The binder, a nanobody, covered the face of an Opitutaceae thioredoxin that includes the active-site tryptophan and cysteine, the neighboring loops and one side of a helix. All structures and binding outcomes described here were computed, not measured.

Target sequence: MESTSSLVSHATVADFASVALDASADRLVLVDFWAGWCGPCKAMSPVLDEIASTHPDTVKVVKVDVDSEQKLALDHGIRALPTLLLIKDRAVVKQLVGLQSAAAISEAVAAA

Starting nanobody sequence: EVQLVESGGGLVQAGGSLRLSCVASGISSGLEGMAWYRQPPGNERDWVATIFSLGKLLADSVKGRFTVSRDNAKNTLYLQMNSLEPEDTATYYCWDMQNFIWGQGTLVTVSS

Computed backbone of the complex, before any changes:
């Protein structure tokens, strides 16, 4: 049984290091900076869910709501939504800005 | 099509105040992810302030002097600039975080 909390989780400033950075030692972590008012962000969400569910042993999705986690967004230099950070071994290895297709995200994941 | 038009710039003496406006058109959902940037002469654009649905952030260099606000009924973003210094001289731009649209800019010149 897999739950959304093990494949997709929401981060705050308090737990980001654990759920995203520490986790990136075992799986590629996709950090999705989003907001509830952001249409393109909502359009990308099911694509990320599918990628996580298809690759549960190698990919984890972490979502950061910039409305509630403004400092986390600022600290990561987030200027546009959505923004996807690919994190491996505690380092950002790729940044994708704006709405991305499933193909674009899958290509970035494979190359990481 | 989203368009952003800034106004309210001009020449002001140090210590003075200005209010910049950014009127948005083509937006149906309100102004939930908007920012102000400024470009000093001969320099790169610097972040000034961001307004979200639940809060606001300001750059350290302008905290206590600038305030960002919006009026959704008028589709207008504001930057209230007080205690202006010559270092605040720049072209000021508004930015829509989800639509990836810049305004044309409005020039602020602060003389000593």
């Amino acid at each position: 049984m897999e739950s959304t909390s093990s494949l997709v989780s929401h981060a705050t400033v308090a737990d980001f290091a654990s759920v995203a950075l520490d986790a990136s030692a075992d799986r590629l972590v996709l950090v999705d900076f989003w907001a509830g008012w952001c249409g393109p962000c909502k359009a990308m969400s099911p694509v990320l869910d599918e990628i996580a569910s298809t690759h549960p042993d190698t990919v984890k999705v972490v979502k950061v709501d910039v409305d509630s986690e403004q400092k986390l967004a600022l600290d990561h230099g987030i200027r546009a939504l959505p923004t996807l950070l690919l994190i491996k071994d505690r380092a950002v290895v790729k940044q994708l800005v704006g709405l991305q297709s499933a193909a674009a995200i899958s290509e970035a994941v494979a190359a990481a | 099509e989203v368009q952003l038009v800034e106004s309210g710039g001009g020449l002001v003496q140090a210590g003075g105040s200005l209010r910049l406006s950014c009127v948005a058109s083509g937006i149906s959902s309100g102004l939930e992810g908007m920012a102000w940037y400024r470009q000093p002469p001969g320099n790169e654009r610097d972040w000034v302030a961001t307004i979200f649905s639940l809060g606001k952030l300001l750059a350290d260099s302008v905290k206590g002097r600038f305030t960002v606000s919006r009026d959704n009924a008028k589709n207008t973003l504001y930057l209230q600039m007080n205690s202006l210094e010559p270092e605040d001289t720049a072209t000021y731009y508004c930015w829509d975080m989800q639509n990836f649209i810049w305004g044309q800019g409005t020039l602020v010149t602060v003389s000593s």

Numbering runs sequentially along each chain and follows no antibody scheme. Initially, the binder's CDR1 met target Trp37, CDR2 lay along Val66, Asp67, Gln70 and Leu74, and CDR3 reached from Trp37 across the Arg79–Leu81 loop to Val97 and Gly98. Every change was made in the binder and compared with the baseline, the best design up to that point.

## Variant 1: position 55

Gly55 to Pro, in CDR2, was predicted to be strongly affinity-reducing. The glycine had only grazed target Gln70, yet the variant could not be placed reliably on the target. Proline restricts the backbone and may have distorted the loop.

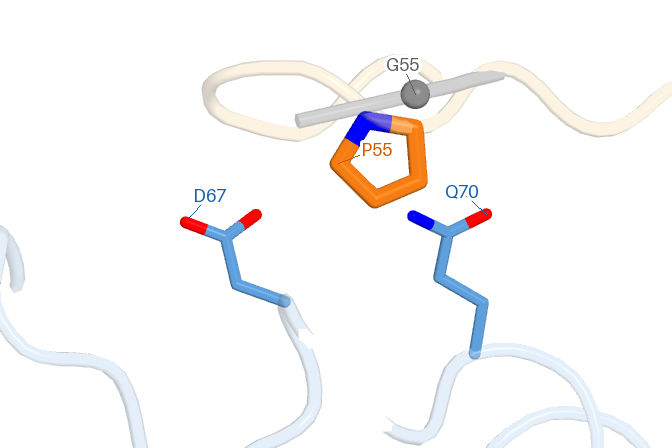
Gly55 to Pro, overlaid on the baseline pose near target Asp67 and Gln70, with the old side chain gray, the new one orange and target residues blue. These views use one predicted model apiece and draw its polar contacts as dashes; the discussion ignores those that don't recur across predictions.

## Variant 2: positions 32, 33, 53 and 100

Against the baseline, the variant combining Glu32 to Arg, Gly33 to Ser, Ser53 to Ala and Phe100 to Leu lost heavily on predicted affinity. The original residues had touched target Trp37 (Glu32 and, faintly, Gly33), Asp67 (Ser53) and Ala80, Val97 and Gly98 (Phe100). No dependable complex emerged, and this variant alone could not apportion the loss.

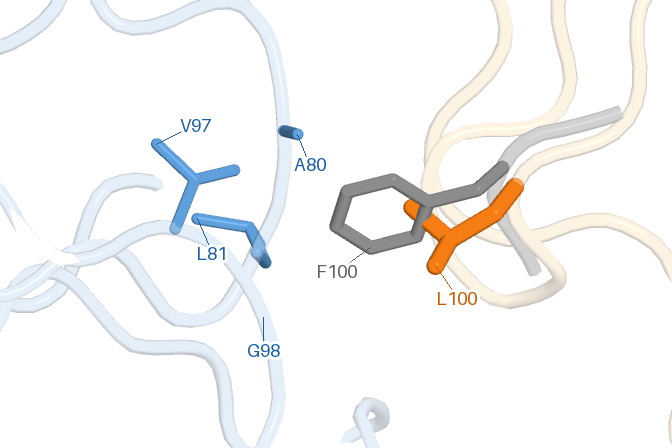
Phe100 to Leu, overlaid on the baseline pose beside target Ala80, Leu81, Val97 and Gly98.

## Variant 3: position 100

Phe100 to Ile, in CDR3, greatly weakened predicted binding and left the binder's placement uncertain. The flat ring had rested against target Ala80, Val97 and Gly98, a patch that branched isoleucine may have fitted poorly.

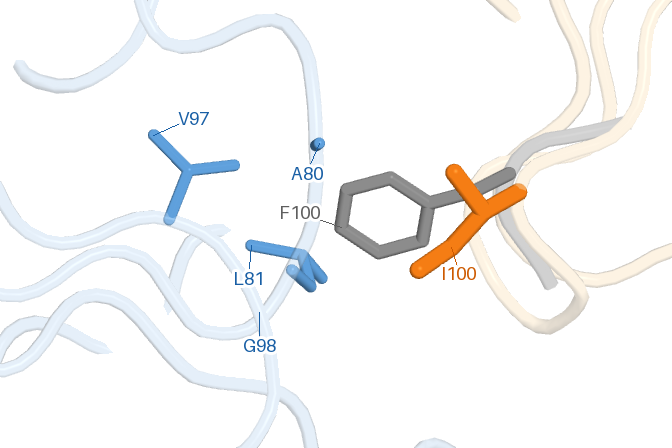
Phe100 to Ile, overlaid on the baseline pose beside target Ala80, Val97 and Gly98.

## Variant 4: position 100

Relative to the baseline, Phe100 to Leu seemed to strongly disfavor complex formation in the model. Again no reliable arrangement was found, so hydrophobic character alone did not replace the ring in this background. This change could by itself account for the result of variant 2.

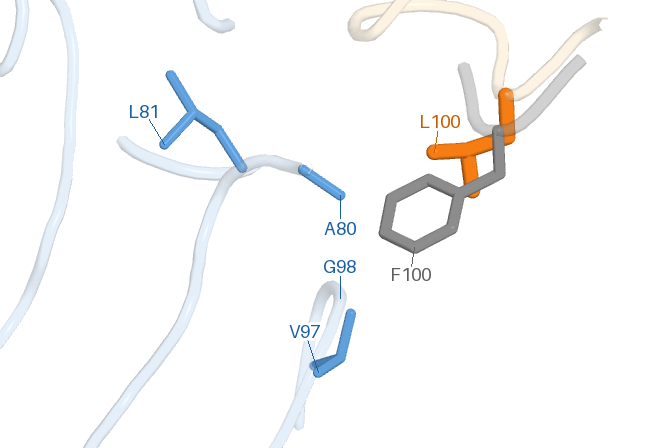
Phe100 to Leu beside target Ala80, Val97 and Gly98.

## Variant 5: position 57

Leu57 to Met, in CDR2, was computed to be about affinity-neutral. Methionine, similarly sized and nonpolar, lay against the same target helix residues, Gln70 and Leu74. Leucine was retained.

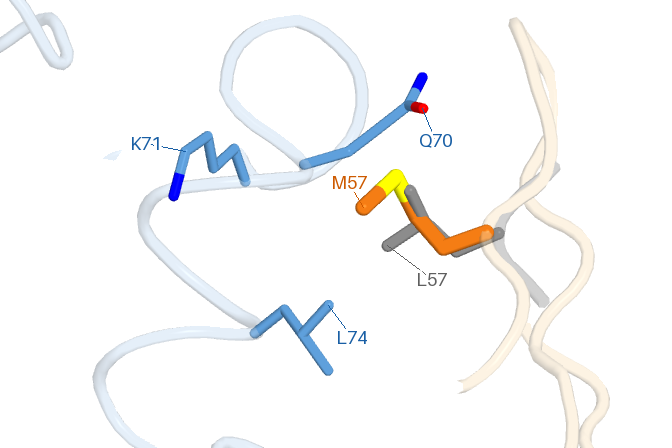
Leu57 to Met beside target Gln70, Lys71 and Leu74.

## Variant 6: position 52

The Phe52 to Lys variant fell far behind the baseline on predicted affinity and yielded no credible complex. This CDR2 ring had nestled against target Val66 and Gln70. Lysine probably placed a charge where a flat, nonpolar surface was better suited.

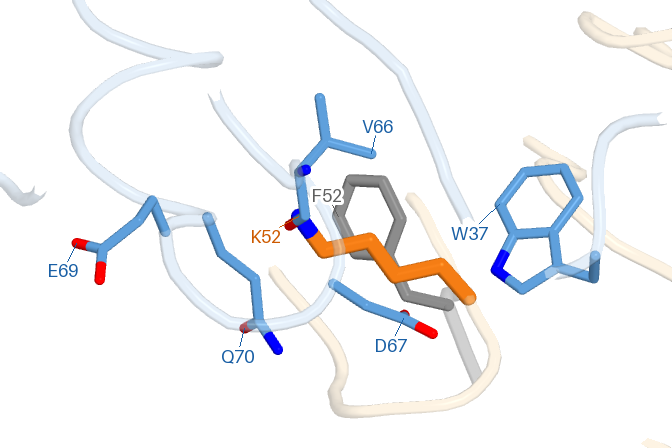
Phe52 to Lys, overlaid on the baseline pose near target Val66, Asp67 and Gln70.

## Variant 7: position 52

Phe52 to Trp also sharply weakened predicted binding, with no trustworthy placement. Aromatic character was preserved, which suggested that the double ring was too bulky for the space beside target Val66 and Gln70.

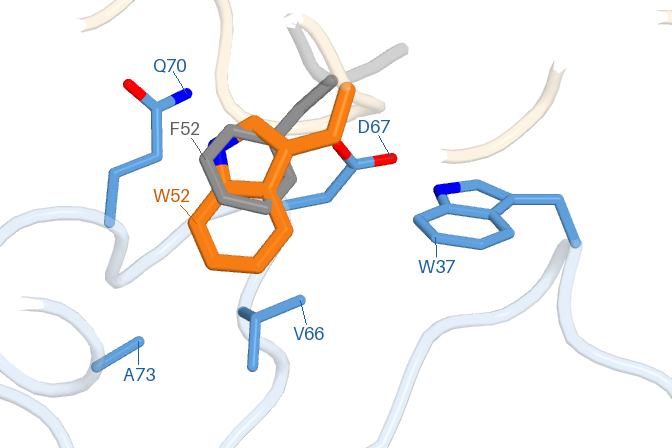
Phe52 to Trp, overlaid on the baseline pose near target Trp37, Val66 and Gln70.

## Variant 8: positions 52, 54, 97 and 98

Together, Phe52 to His, Leu54 to His, Met97 to Val and Gln98 to Val seemed to strongly disfavor the modelled complex. Besides altering the ring, they replaced the binder residues facing target Asp67 (Leu54), Arg79 to Leu81 (Met97) and Trp37 to Gly39 (Gln98). The binding mode became uncertain, and no single cause could be assigned.

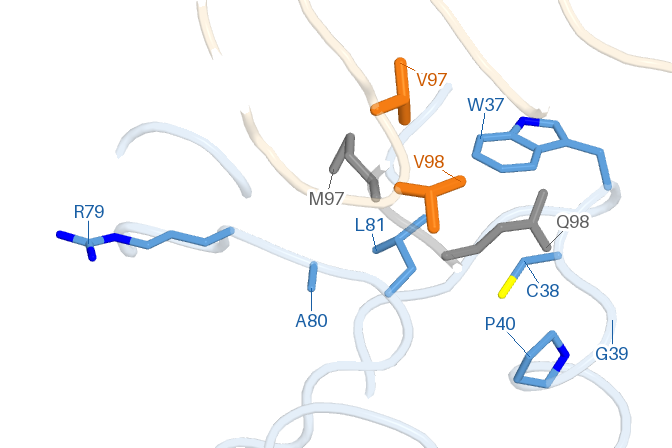
Gln98 to Val and Met97 to Val near target Trp37, Cys38, Pro40, Ala80 and Leu81.

## Variant 9: position 98

Gln98 to Val alone was predicted to be strongly affinity-enhancing. Glutamine had touched target Trp37 and Cys38 and hydrogen-bonded to the Gly39 backbone. Valine gave up that bond, kept both contacts and added Pro40, while binder Phe52 gained contact with Trp37. A compact hydrophobic group apparently suited this largely nonpolar site better than an amide. The variant became the baseline, showing how a useful change can be masked in a combination such as variant 8.

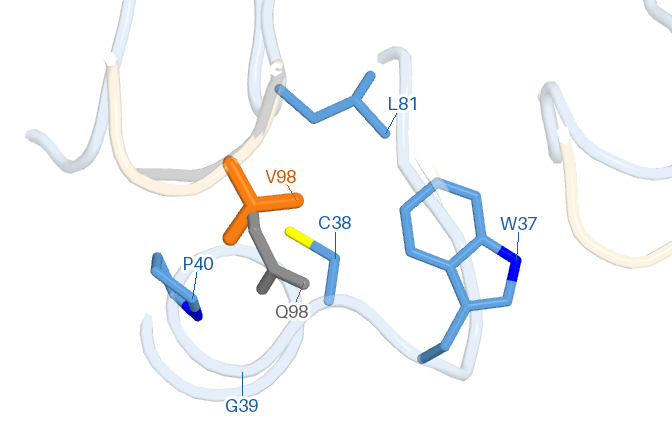
Gln98 to Val beside target Trp37, Cys38, Gly39 and Pro40.

## Variant 10: position 54

Against the new baseline, the Leu54 to Lys variant won on predicted affinity and was carried forward. Lysine kept the packing and backbone hydrogen bond with target Asp67 and added a hydrogen bond to Ser68. Binder Phe52 gained contact with Asp67, Ser53 formed another hydrogen bond to it, and Met97 packed against target Leu81. A positive side chain plausibly complemented this polar, acidic edge.

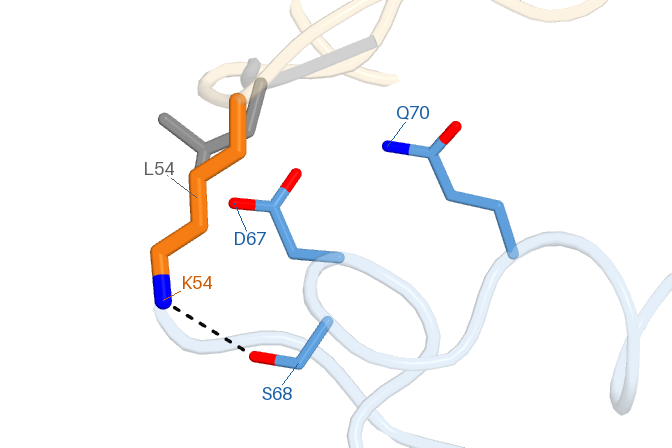
Leu54 to Lys beside target Asp67, Ser68 and Gln70.

## Variant 11: positions 33, 52, 53 and 98

Gly33 to Ser, Phe52 to Tyr, Ser53 to Thr and Val98 to Ile together greatly weakened predicted binding. Each enlarged a residue near target Trp37 or Asp67, and no convincing complex remained. Crowding was possible, but no change was isolated.

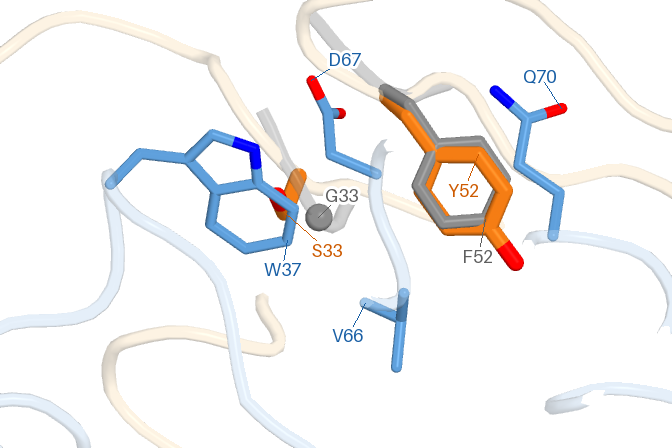
Phe52 to Tyr and Gly33 to Ser, overlaid on the baseline pose near target Trp37, Val66, Asp67 and Gln70.

## Variant 12: position 97

Relative to the baseline, Met97 to Trp seemed to disfavor complex formation in the prediction. Tryptophan preserved the contacts with target Arg79, Ala80 and Leu81, including the backbone-to-backbone hydrogen bond with Leu81, and also reached Val66, Leu74 and Ile78. These added contacts did not explain the loss; the rigid ring may have fitted less comfortably than flexible methionine, which was kept.

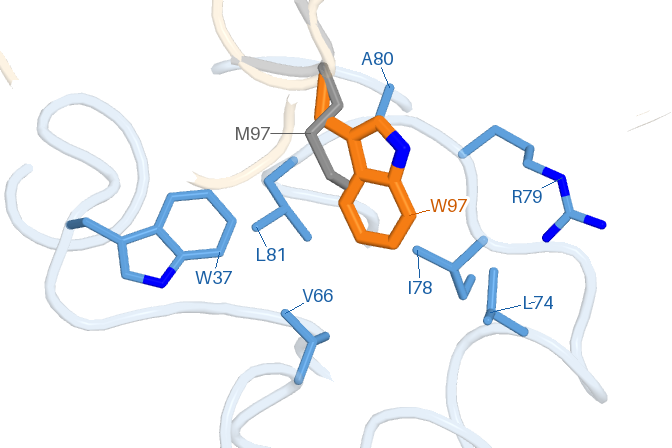
Met97 to Trp among target Val66, Leu74, Ile78, Arg79, Ala80 and Leu81.

## Variant 13: position 100

Phe100 to Gln was computed to be roughly affinity-neutral and was not adopted. Glutamine touched target Ala80 but lost Val97 and Gly98, so the ring was dispensable in this baseline. The contrast with isoleucine and leucine could reflect side-chain shape or the support now provided by binder Val98 and Lys54.

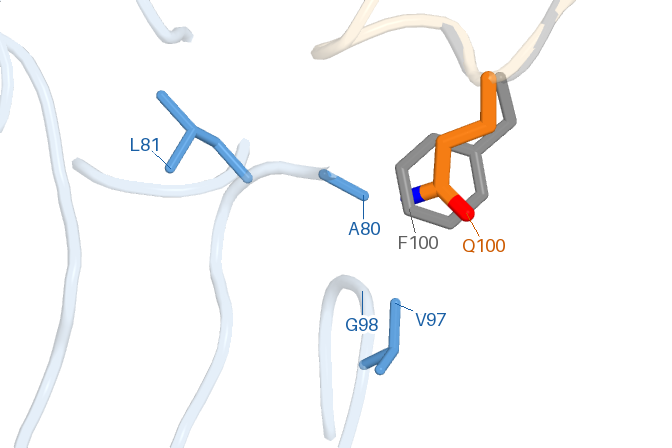
Phe100 to Gln near target Ala80, Val97 and Gly98.

## Variant 14: positions 32, 52, 57 and 100

The variant combining Glu32 to Tyr, Phe52 to Tyr, Leu57 to Val and Phe100 to Gln beat the baseline on predicted affinity and replaced it. Tyr32 kept the contact with target Trp37, which binder Ser53 now also touched. Tyr52 lay against Trp37, Val66 and Gln70, but no longer Asp67.

Elsewhere the interface thinned. Binder Val57 lost target Leu74 and only brushed Gln70, Gln100 touched just Ala80, Lys54 lost its bond to Ser68, and Met97 no longer packed against Leu81. A more aromatic surround for Trp37 may have outweighed these losses, although no single change could be credited.

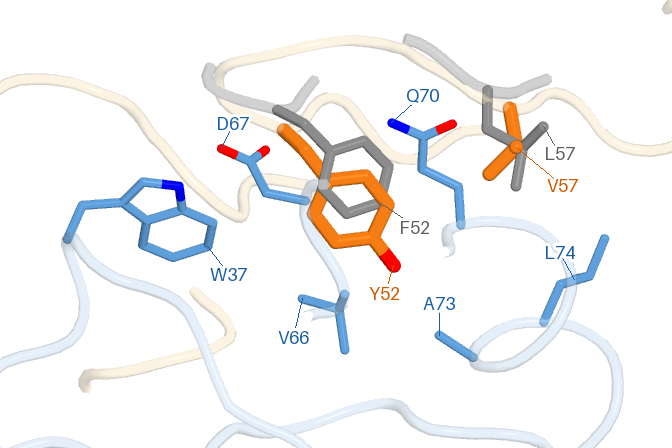
Phe52 to Tyr and Leu57 to Val near target Trp37, Val66, Gln70 and Leu74.

## Variant 15: position 100

Gln100 to Met had essentially no effect on predicted binding. Both flexible side chains touched only target Ala80, suggesting that polarity mattered little there. Glutamine was retained.

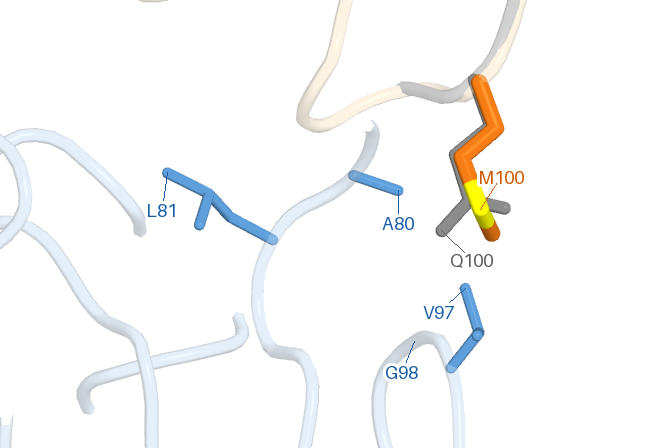
Gln100 to Met near target Ala80, Val97 and Gly98.

## Variant 16: positions 32, 33, 55 and 98

Tyr32 to Trp, Gly33 to Ser, Gly55 to Arg and Val98 to Ile together seemed to strongly disfavor the computed complex, leaving no reliable placement. Three changes added bulk around target Trp37, and Arg55 replaced the glycine near Gln70. Gly33 to Ser appeared in three heavily disfavored combinations and Val98 to Ile in two, but neither was tested alone.

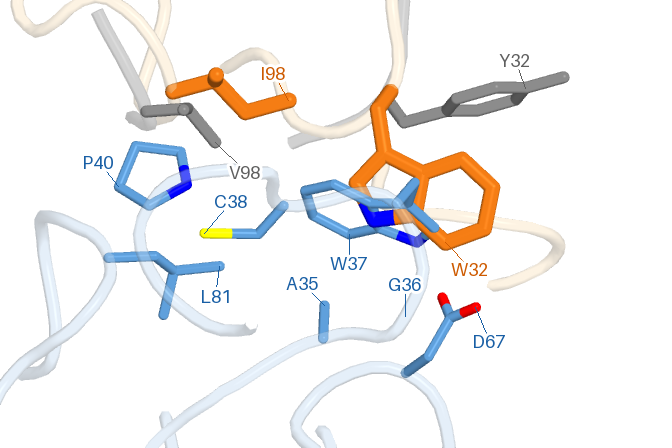
Val98 to Ile and Tyr32 to Trp, overlaid on the baseline pose near target Trp37, Cys38 and Pro40.

## Final design and target preferences

Variant 14 was the best design overall, with a confidently modelled interface and far better predicted binding than the start. It carried Tyr32, Tyr52, Lys54, Val57, Val98 and Gln100.

Final nanobody sequence: EVQLVESGGGLVQAGGSLRLSCVASGISSGLYGMAWYRQPPGNERDWVATIYSKGKVLADSVKGRFTVSRDNAKNTLYLQMNSLEPEDTATYYCWDMVNQIWGQGTLVTVSS

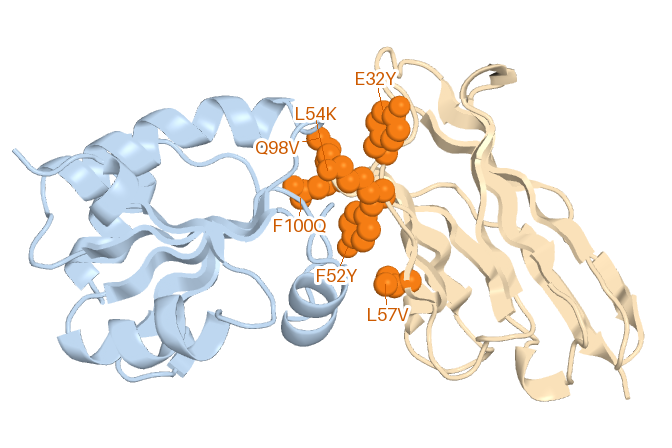
The final complex, with the target pale blue, the binder pale orange and side chains differing from the start as orange spheres.

The predictions favored close, largely nonpolar packing around target Trp37. This meant compact valine at binder position 98, which also met Cys38 and Pro40, and phenylalanine or tyrosine at 52, with Tyr32 as part of a favorable combination. At target Asp67, they favored binder Lys54 beside Ser53, both making backbone hydrogen bonds. The target's Arg79–Leu81 loop was held by flexible binder Met97 and a hydrogen bond from Trp95, while framework Trp47 covered target Leu74.

Binder position 57 accepted several nonpolar side chains, and position 100 accepted phenylalanine, glutamine or methionine in the later designs. The predictions argued against proline at 55, lysine or tryptophan at 52, tryptophan at 97 and, at least in the starting background, leucine or isoleucine at 100. More tentatively, they discouraged enlarging Gly33 or Val98.